The target was the histidine phosphotransfer protein HptB from Marinagarivorans.

Target sequence: MESVNLGVLAELKELLAEGFEVLVERFILDGQARIDKMQEALSAGSAEVLYAEAHGLKGSSRNVGANLLADYCGQLEAMGHAQNLAGAEPIFSAVVKEFSAVCQALQDFSVA

Starting binder sequence: ELSKKTALRILRRVYNIIRGRDDISTRMIYLTVAALLFIIGGIPFPFPPPETKEEALEFLKKIMKKVEESDDDFDDFDFDFEDFDFFA

Predicted structure:
């Protein structure tokens, strides 16, 4: 299914030109780093770190038109803010899965 | 890796396109500026959107000035958001 808004991506590519490939590369590296930190935060029970990393990935997801990923990150963000991590694991699993799909879609779009 | 020269070329391109077109939505201007900040300084999307085309153009000029003042590798890129309260 569509993990990214192709209209947003097309306009970003037009406006940014060569910067679009940099955006994609930066998103992938930054997003993976944040996912790693979210995993660590869940293992340690650190609501503060989960909040911060989910907030960051939510923002970068919106930058690339990845609204579903941003929604999942917003759910983890809210749980971290509330300092209540009960039920976070399935949402984090959805983040990991959707991040992978977003990265694939961005790479496919860049090549097309 | 993004060089200072490439960053300025991208910034000037975006500035000129936004300045010359009336059909780019405020939302797309906002997303484009946010993407530029993410590319250049690693700053995720946490600032309020520009409310007008002129605000966006003025903001882009400030970004270009800061990039011109920076080292080529952007390790110490210092962007002052205090004037715009983007990260309050």
């Amino acid at each position: 299914m569509e993990s990214v808004n192709l209209g947003v991506l097309a306009e970003l590519k037009e406006l940014l030109a060569e910067g679009f490939e940099v955006l994609v590369e930066r998103f992938i590296l930054d997003g993976q780093a944040r996912i790693d930190k979210m995993q660590e935060a869940l293992s340690a029970g650190s609501a503060e770190v989960l909040y911060a990393e989910a907030h960051g990935l939510k923002g970068s997801s919106r930058n690339v038109g990845a609204n579903l990923l941003a929604d999942y990150c917003g759910q983890l963000e809210a749980m971290g803010h509330a300092q209540n991590l009960a039920g976070a694991e399935p949402i984090f699993s959805a983040v990991v899965k959707e991040f992978s799909a977003v990265c694939q879609a961005l790479q496919d779009f860049s090549v097309a | 890796e993004l060089s200072k020269k490439t960053a300025l070329r991208i910034l000037r391109r975006v500035y000129n396109i936004i300045r010359g077109r009336d059909d780019i939505s405020t939302r797309m201007i906002y997303l484009t500026v946010a993407a530029l900040l993410f590319i250049i300084g690693g700053i995720p999307f946490p600032f309020p959107p520009p409310e007008t085309k002129e605000e966006a153009l003025e903001f882009l000029k400030k970004i270009m000035k800061k990039v011109e003042e920076s080292d080529d590798d952007f390790d110490d890129f210092d962007f002052d958001f205090e004037d715009f309260d983007f990260f309050a």

No experimental measurements were used; all structures and binding effects were computational predictions.

Mutating binder valine 14 to isoleucine and arginine 27 to asparagine was predicted to render the binder less potent than the starting design, the initial baseline. In the first helix, Val14 had grazed target Leu15 and Leu16, whereas isoleucine packed against Leu15. Position 27, in the second helix, made no steady contact either way. These contacts did not explain the loss.

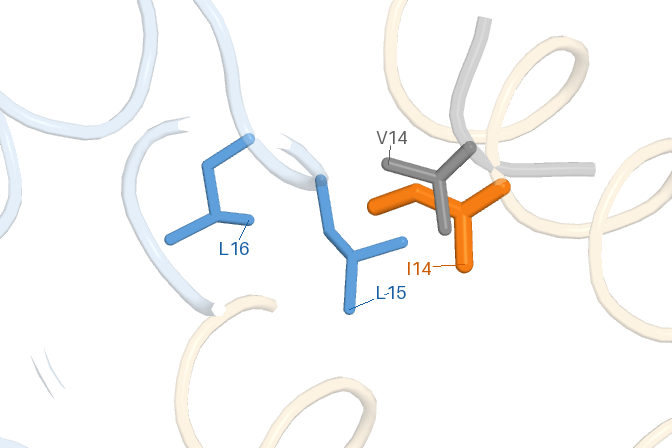
Valine 14 to isoleucine near target Leu15 and Leu16, with the old side chain gray, the new one orange and target residues blue. Only one of the repeated predictions is pictured each time, with dashes for its possible hydrogen bonds; the description keeps to bonds found in a majority of the models.

With binder arginine 9 to tyrosine, leucine 36 to glutamine and phenylalanine 38 to methionine, predicted binding worsened sharply. The variant could not be placed reliably on the target. In the baseline, Arg9 formed a salt bridge with target Glu18, Leu36 touched target Leu16, and Phe38 lay against target Leu23, Arg26, Phe27, Asp30 and Ser60. Both charge pairing and nonpolar packing may have suffered.

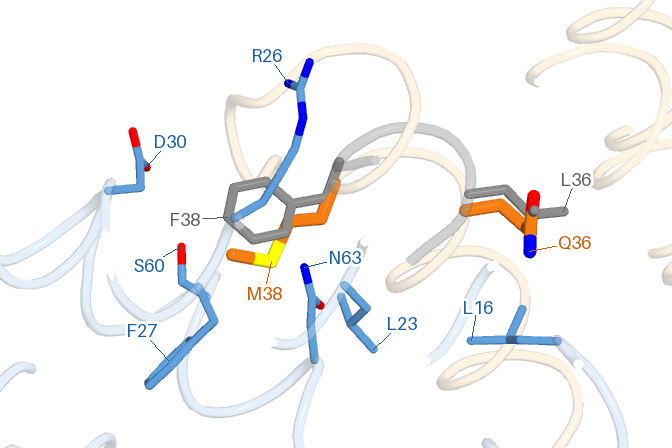
Phenylalanine 38 to methionine and leucine 36 to glutamine, with target Leu16, Leu23, Arg26 and Phe27.

Changing binder leucine 2 to glutamate and arginine 21 to glutamine was predicted to weaken binding greatly. No dependable model of the complex emerged. Both residues lay in loops, Leu2 brushing target Val22 and Arg21 pairing with target Glu14. Neutral glutamine could not preserve that salt bridge, a plausible contributor.

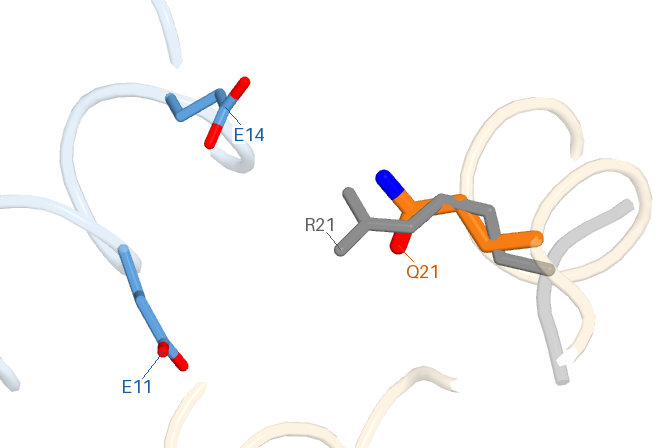
Arginine 21 to glutamine, with target Glu11 and Glu14.

For the binder carrying leucine 31 to phenylalanine, phenylalanine 38 to serine and isoleucine 39 to aspartate, predicted association was strongly disfavored. Its placement was uncertain. Binder Leu31 had touched target Val8, while binder Ile39 had covered target Gly19, Val22 and Leu23. Serine and aspartate probably made poor partners for the largely nonpolar patch around Leu23.

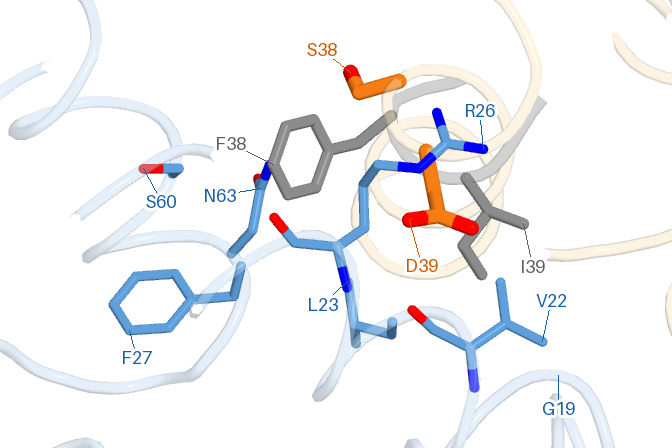
Phenylalanine 38 to serine and isoleucine 39 to aspartate, laid onto the baseline pose beside target Gly19, Val22, Leu23 and Arg26.

Binder phenylalanine 38 to serine, paired with glycine 42 to glutamate, weakened modelled binding. Serine only skimmed target Leu23 and Arg26, suggesting that it was too small to replace the ring's broad contact. In the following loop, Glu42 lost glycine's faint contact with Arg26, and binder Phe45 left target Arg62, although binder Ile39 gained target Leu16.

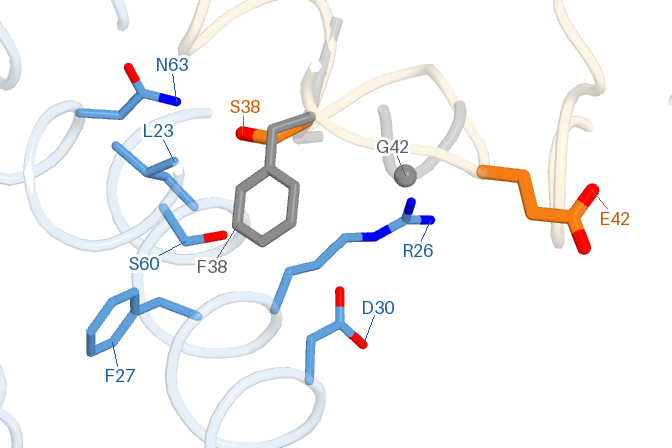
Phenylalanine 38 to serine and glycine 42 to glutamate, with target Leu23, Arg26 and Phe27.

Mutating binder isoleucine 10 to glutamate and methionine 28 to arginine rendered the binder far less potent in the predictions. No binding geometry could be trusted. Ile10 had rested on target Glu18 and Gly19, and Met28 on target Glu11 and Leu12. The new glutamate may have repelled Glu18, and arginine may have suited Leu12 poorly.

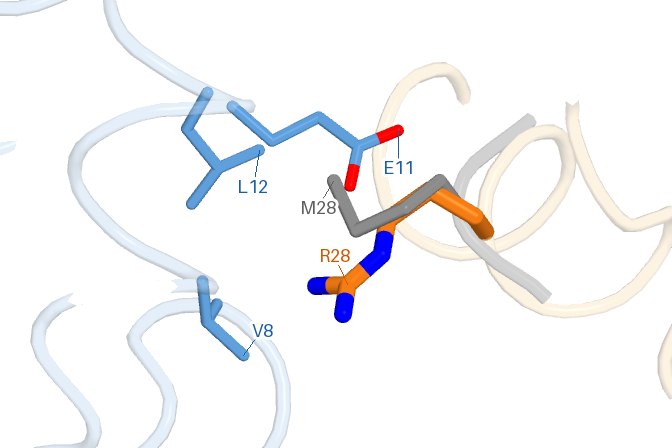
Methionine 28 to arginine, with target Val8, Glu11 and Leu12.

With binder arginine 13 to histidine and valine 14 to alanine, predicted binding improved. Arg13 had hydrogen-bonded to the backbone of target Glu14 and Leu15 and touched Ala17. Histidine kept the Glu14 bond and packed against Leu15, Leu16 and Ala17. Binder Ala14 grazed Leu15, and binder Ile17 gained contact with Glu14. A compact ring beside a smaller neighbor may have fitted more closely, though neither mutation was tested alone. This variant became the baseline.

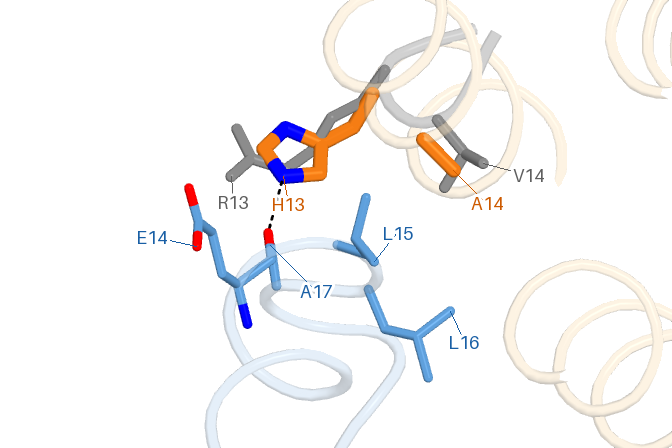
Arginine 13 to histidine and valine 14 to alanine, with target Glu14, Leu15, Leu16 and Ala17.

Changing binder arginine 27 to lysine, leucine 31 to arginine and alanine 35 to serine was predicted to leave binding about unchanged. Position 27 still had no steady partner. Where Leu31 had only brushed the target, arginine packed on target Val8 and Asn63 and hydrogen-bonded to the Asn63 backbone. Serine kept alanine's contact with target Leu23, added Leu16 and also bonded to Asn63. The cost of shedding water from these polar groups may have offset their new bonds, and the baseline stood.

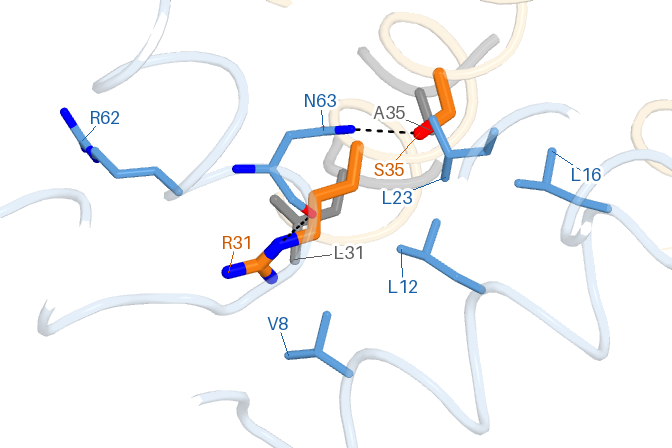
Alanine 35 to serine and leucine 31 to arginine, with target Val8, Leu16, Leu23 and Asn63.

For the binder carrying isoleucine 17 to leucine and leucine 36 to proline, predicted association was on par with the baseline, which was retained. The new residues kept the old partners: target Glu14 and Leu15 for position 17, and target Leu16 for position 36. Proline usually strains a helix, but here gains elsewhere, on target Val8 and Leu15, may have balanced losses such as those on Leu12 and Leu23.

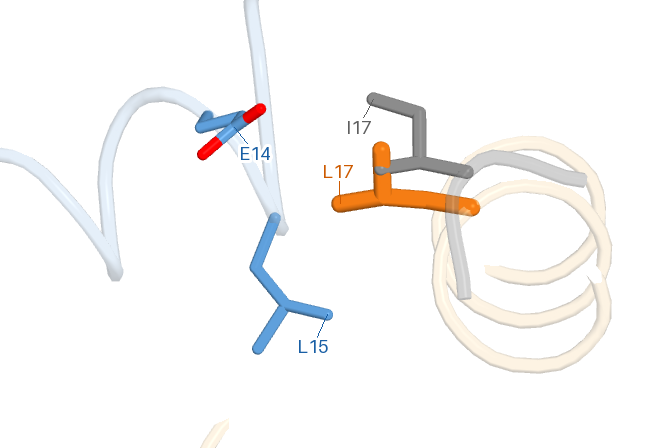
Isoleucine 17 to leucine, with target Glu14 and Leu15.

Binder arginine 9 to tyrosine, together with isoleucine 39 to threonine, greatly weakened modelled binding. Tyrosine still touched target Glu18 but could not form the salt bridge, and binder Ile10 lost that residue too. Threonine kept the backbone hydrogen bond to target Arg26 and contact with Gly19 and Val22, but no longer reached Leu16 or Leu23. Either loss could have been costly.

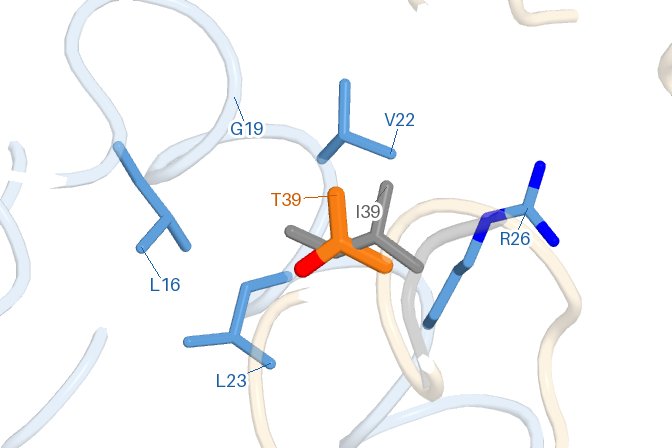
Isoleucine 39 to threonine, with target Leu16, Gly19, Val22, Leu23 and Arg26.

Mutating binder isoleucine 24, phenylalanine 38 and isoleucine 39 each to leucine was predicted to render the binder less potent. Loop position 24 remained marginal. Leu38 held only target Leu23, while Leu39 lost target Leu16, Leu23 and the backbone bond to Arg26. Since all the replacements were hydrophobic, side-chain shape probably mattered here.

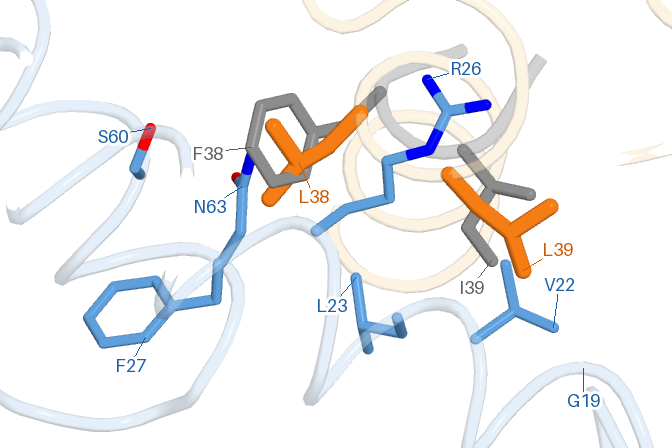
Isoleucine 39 and phenylalanine 38 to leucine, with target Val22, Leu23, Arg26 and Phe27.

With binder arginine 21 to lysine, arginine 27 to leucine and alanine 35 to lysine, predicted binding worsened severely. The complex could not be modelled with confidence. Lysine preserved the charge with which Arg21 had bound target Glu14, though not its geometry, and Arg27 had had no steady partner. Ala35 had sat against target Leu23, where a long, charged side chain may not have fitted.

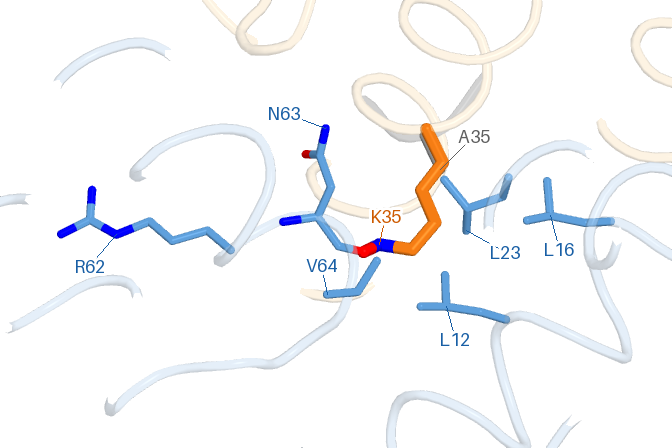
Alanine 35 to lysine, with target Leu12, Leu16, Leu23 and Asn63.

Changing binder arginine 9 to glutamine, isoleucine 10 to valine and methionine 28 to phenylalanine was predicted to weaken binding drastically. The variant found no reliable position. It lacked the charge that had paired with target Glu18 and had a shorter side chain beside it. A rigid ring may also have fitted target Val8, Glu11 and Leu12 less well than flexible methionine.

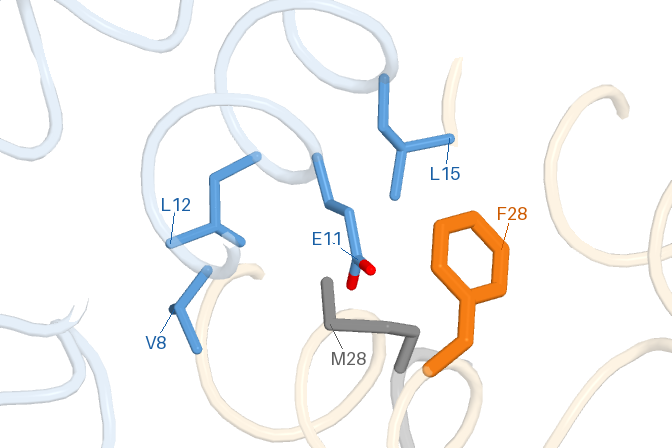
Methionine 28 to phenylalanine, with target Val8, Glu11, Leu12 and Leu15.

For the binder carrying arginine 9 to glutamine, methionine 28 to valine and leucine 31 to tryptophan, predicted association fell far below the baseline. Glutamine hardly reached target Glu18, and valine kept target Glu11 but lost Val8 and Leu12. Tryptophan packed against target Arg62 and Asn63 more fully than leucine had, apparently without making up for those losses.

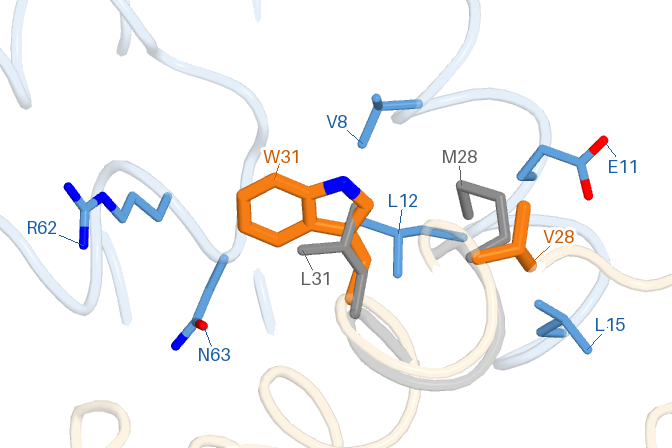
Methionine 28 to valine and leucine 31 to tryptophan, with target Val8, Glu11, Leu12, Arg62 and Asn63.

Binder isoleucine 10 to leucine, phenylalanine 38 to methionine and phenylalanine 45 to threonine together weakened modelled binding. Leu10 retained target Glu18 and Gly19. Met38 kept target Leu23, Arg26 and Phe27 but lost Asp30 and Ser60, and Thr45 gave up the loop's contact with target Arg62. Binder His13 also lost target Leu16, while binder Ala35 gained it. The smaller contact surface may have gone uncompensated.

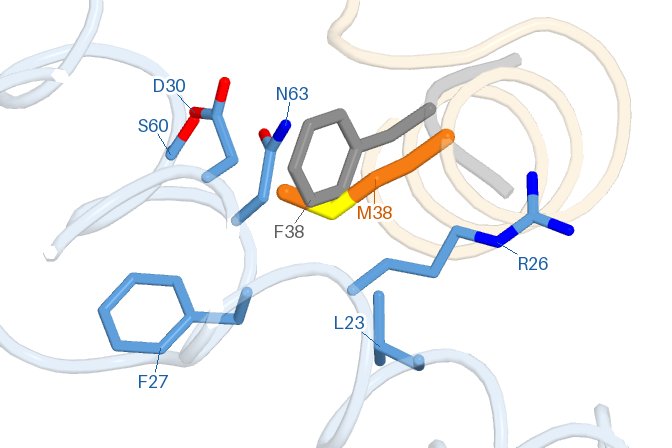
Phenylalanine 38 to methionine, with target Leu23, Arg26, Phe27, Asp30 and Ser60.

Mutating binder isoleucine 17 to lysine, leucine 31 to arginine and phenylalanine 38 to leucine was predicted to render the binder more potent. Lysine traded packing on target Glu14 and Leu15 for a salt bridge with Glu14, while binder Ile24 and Met28 picked up Leu15. Arginine turned leucine's glancing contacts into packing on target Val8 and Asn63 and a hydrogen bond to the Arg62 backbone. Leu38 lost target Asp30 and Ser60 but held Leu23, Arg26 and Phe27. The added charge pairing may have been decisive, since arginine 31 and leucine 38 had each appeared in variants that brought no gain, but no mutation was isolated. All three were kept.

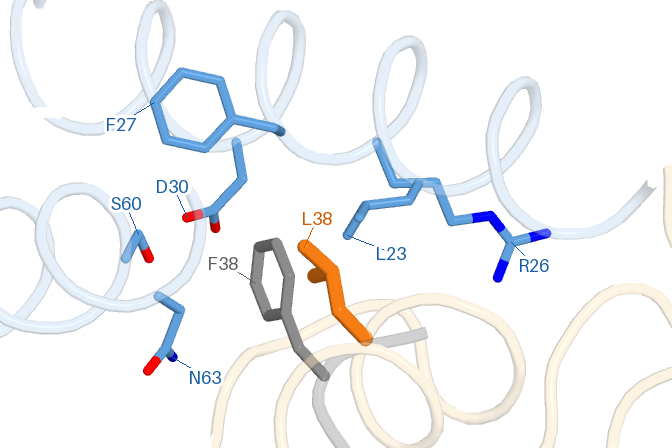
Phenylalanine 38 to leucine, with target Leu23, Arg26, Phe27, Asp30 and Ser60.

This variant was the best overall, with a confidently modelled interface and better predicted binding than the start. It carried the new binder residues His13, Ala14, Lys17, Arg31 and Leu38.

Final binder sequence: ELSKKTALRILRHAYNKIRGRDDISTRMIYRTVAALLLIIGGIPFPFPPPETKEEALEFLKKIMKKVEESDDDFDDFDFDFEDFDFFA

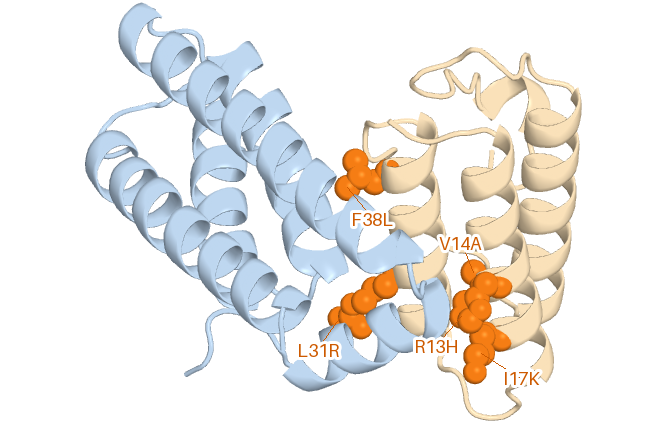
The final complex, with the target pale blue, the binder pale orange and side chains that differ from the start as orange spheres.

The predictions favored positive charges facing the target's glutamates: binder Arg9 at Glu18, Lys17 at Glu14, and Arg21 at Glu11 and Glu14. They also favored close nonpolar packing, with binder Ile10 at target Gly19, Met28 over target Leu12 and Leu15, and Ile39 across target Leu16, Gly19, Val22 and Leu23. The best design placed compact His13 and Ala14 near target Leu15, a small residue at binder position 35, and Arg31 where it could reach the target backbone at Arg62. Binder position 38 suited a sizable hydrophobe against target Leu23, Arg26 and Phe27, with leucine accepted alongside Ile39, Lys17 and Arg31.

Every variant that replaced binder Arg9, Ile10, Arg21, Met28 or Ile39 had poorer predicted binding, although other mutations always came with these. The predictions thus argued against neutralizing the salt bridges, placing an acid beside target Glu18, or facing the patch around target Leu23 with a charge at binder position 35 or small polar side chains at positions 38 and 39.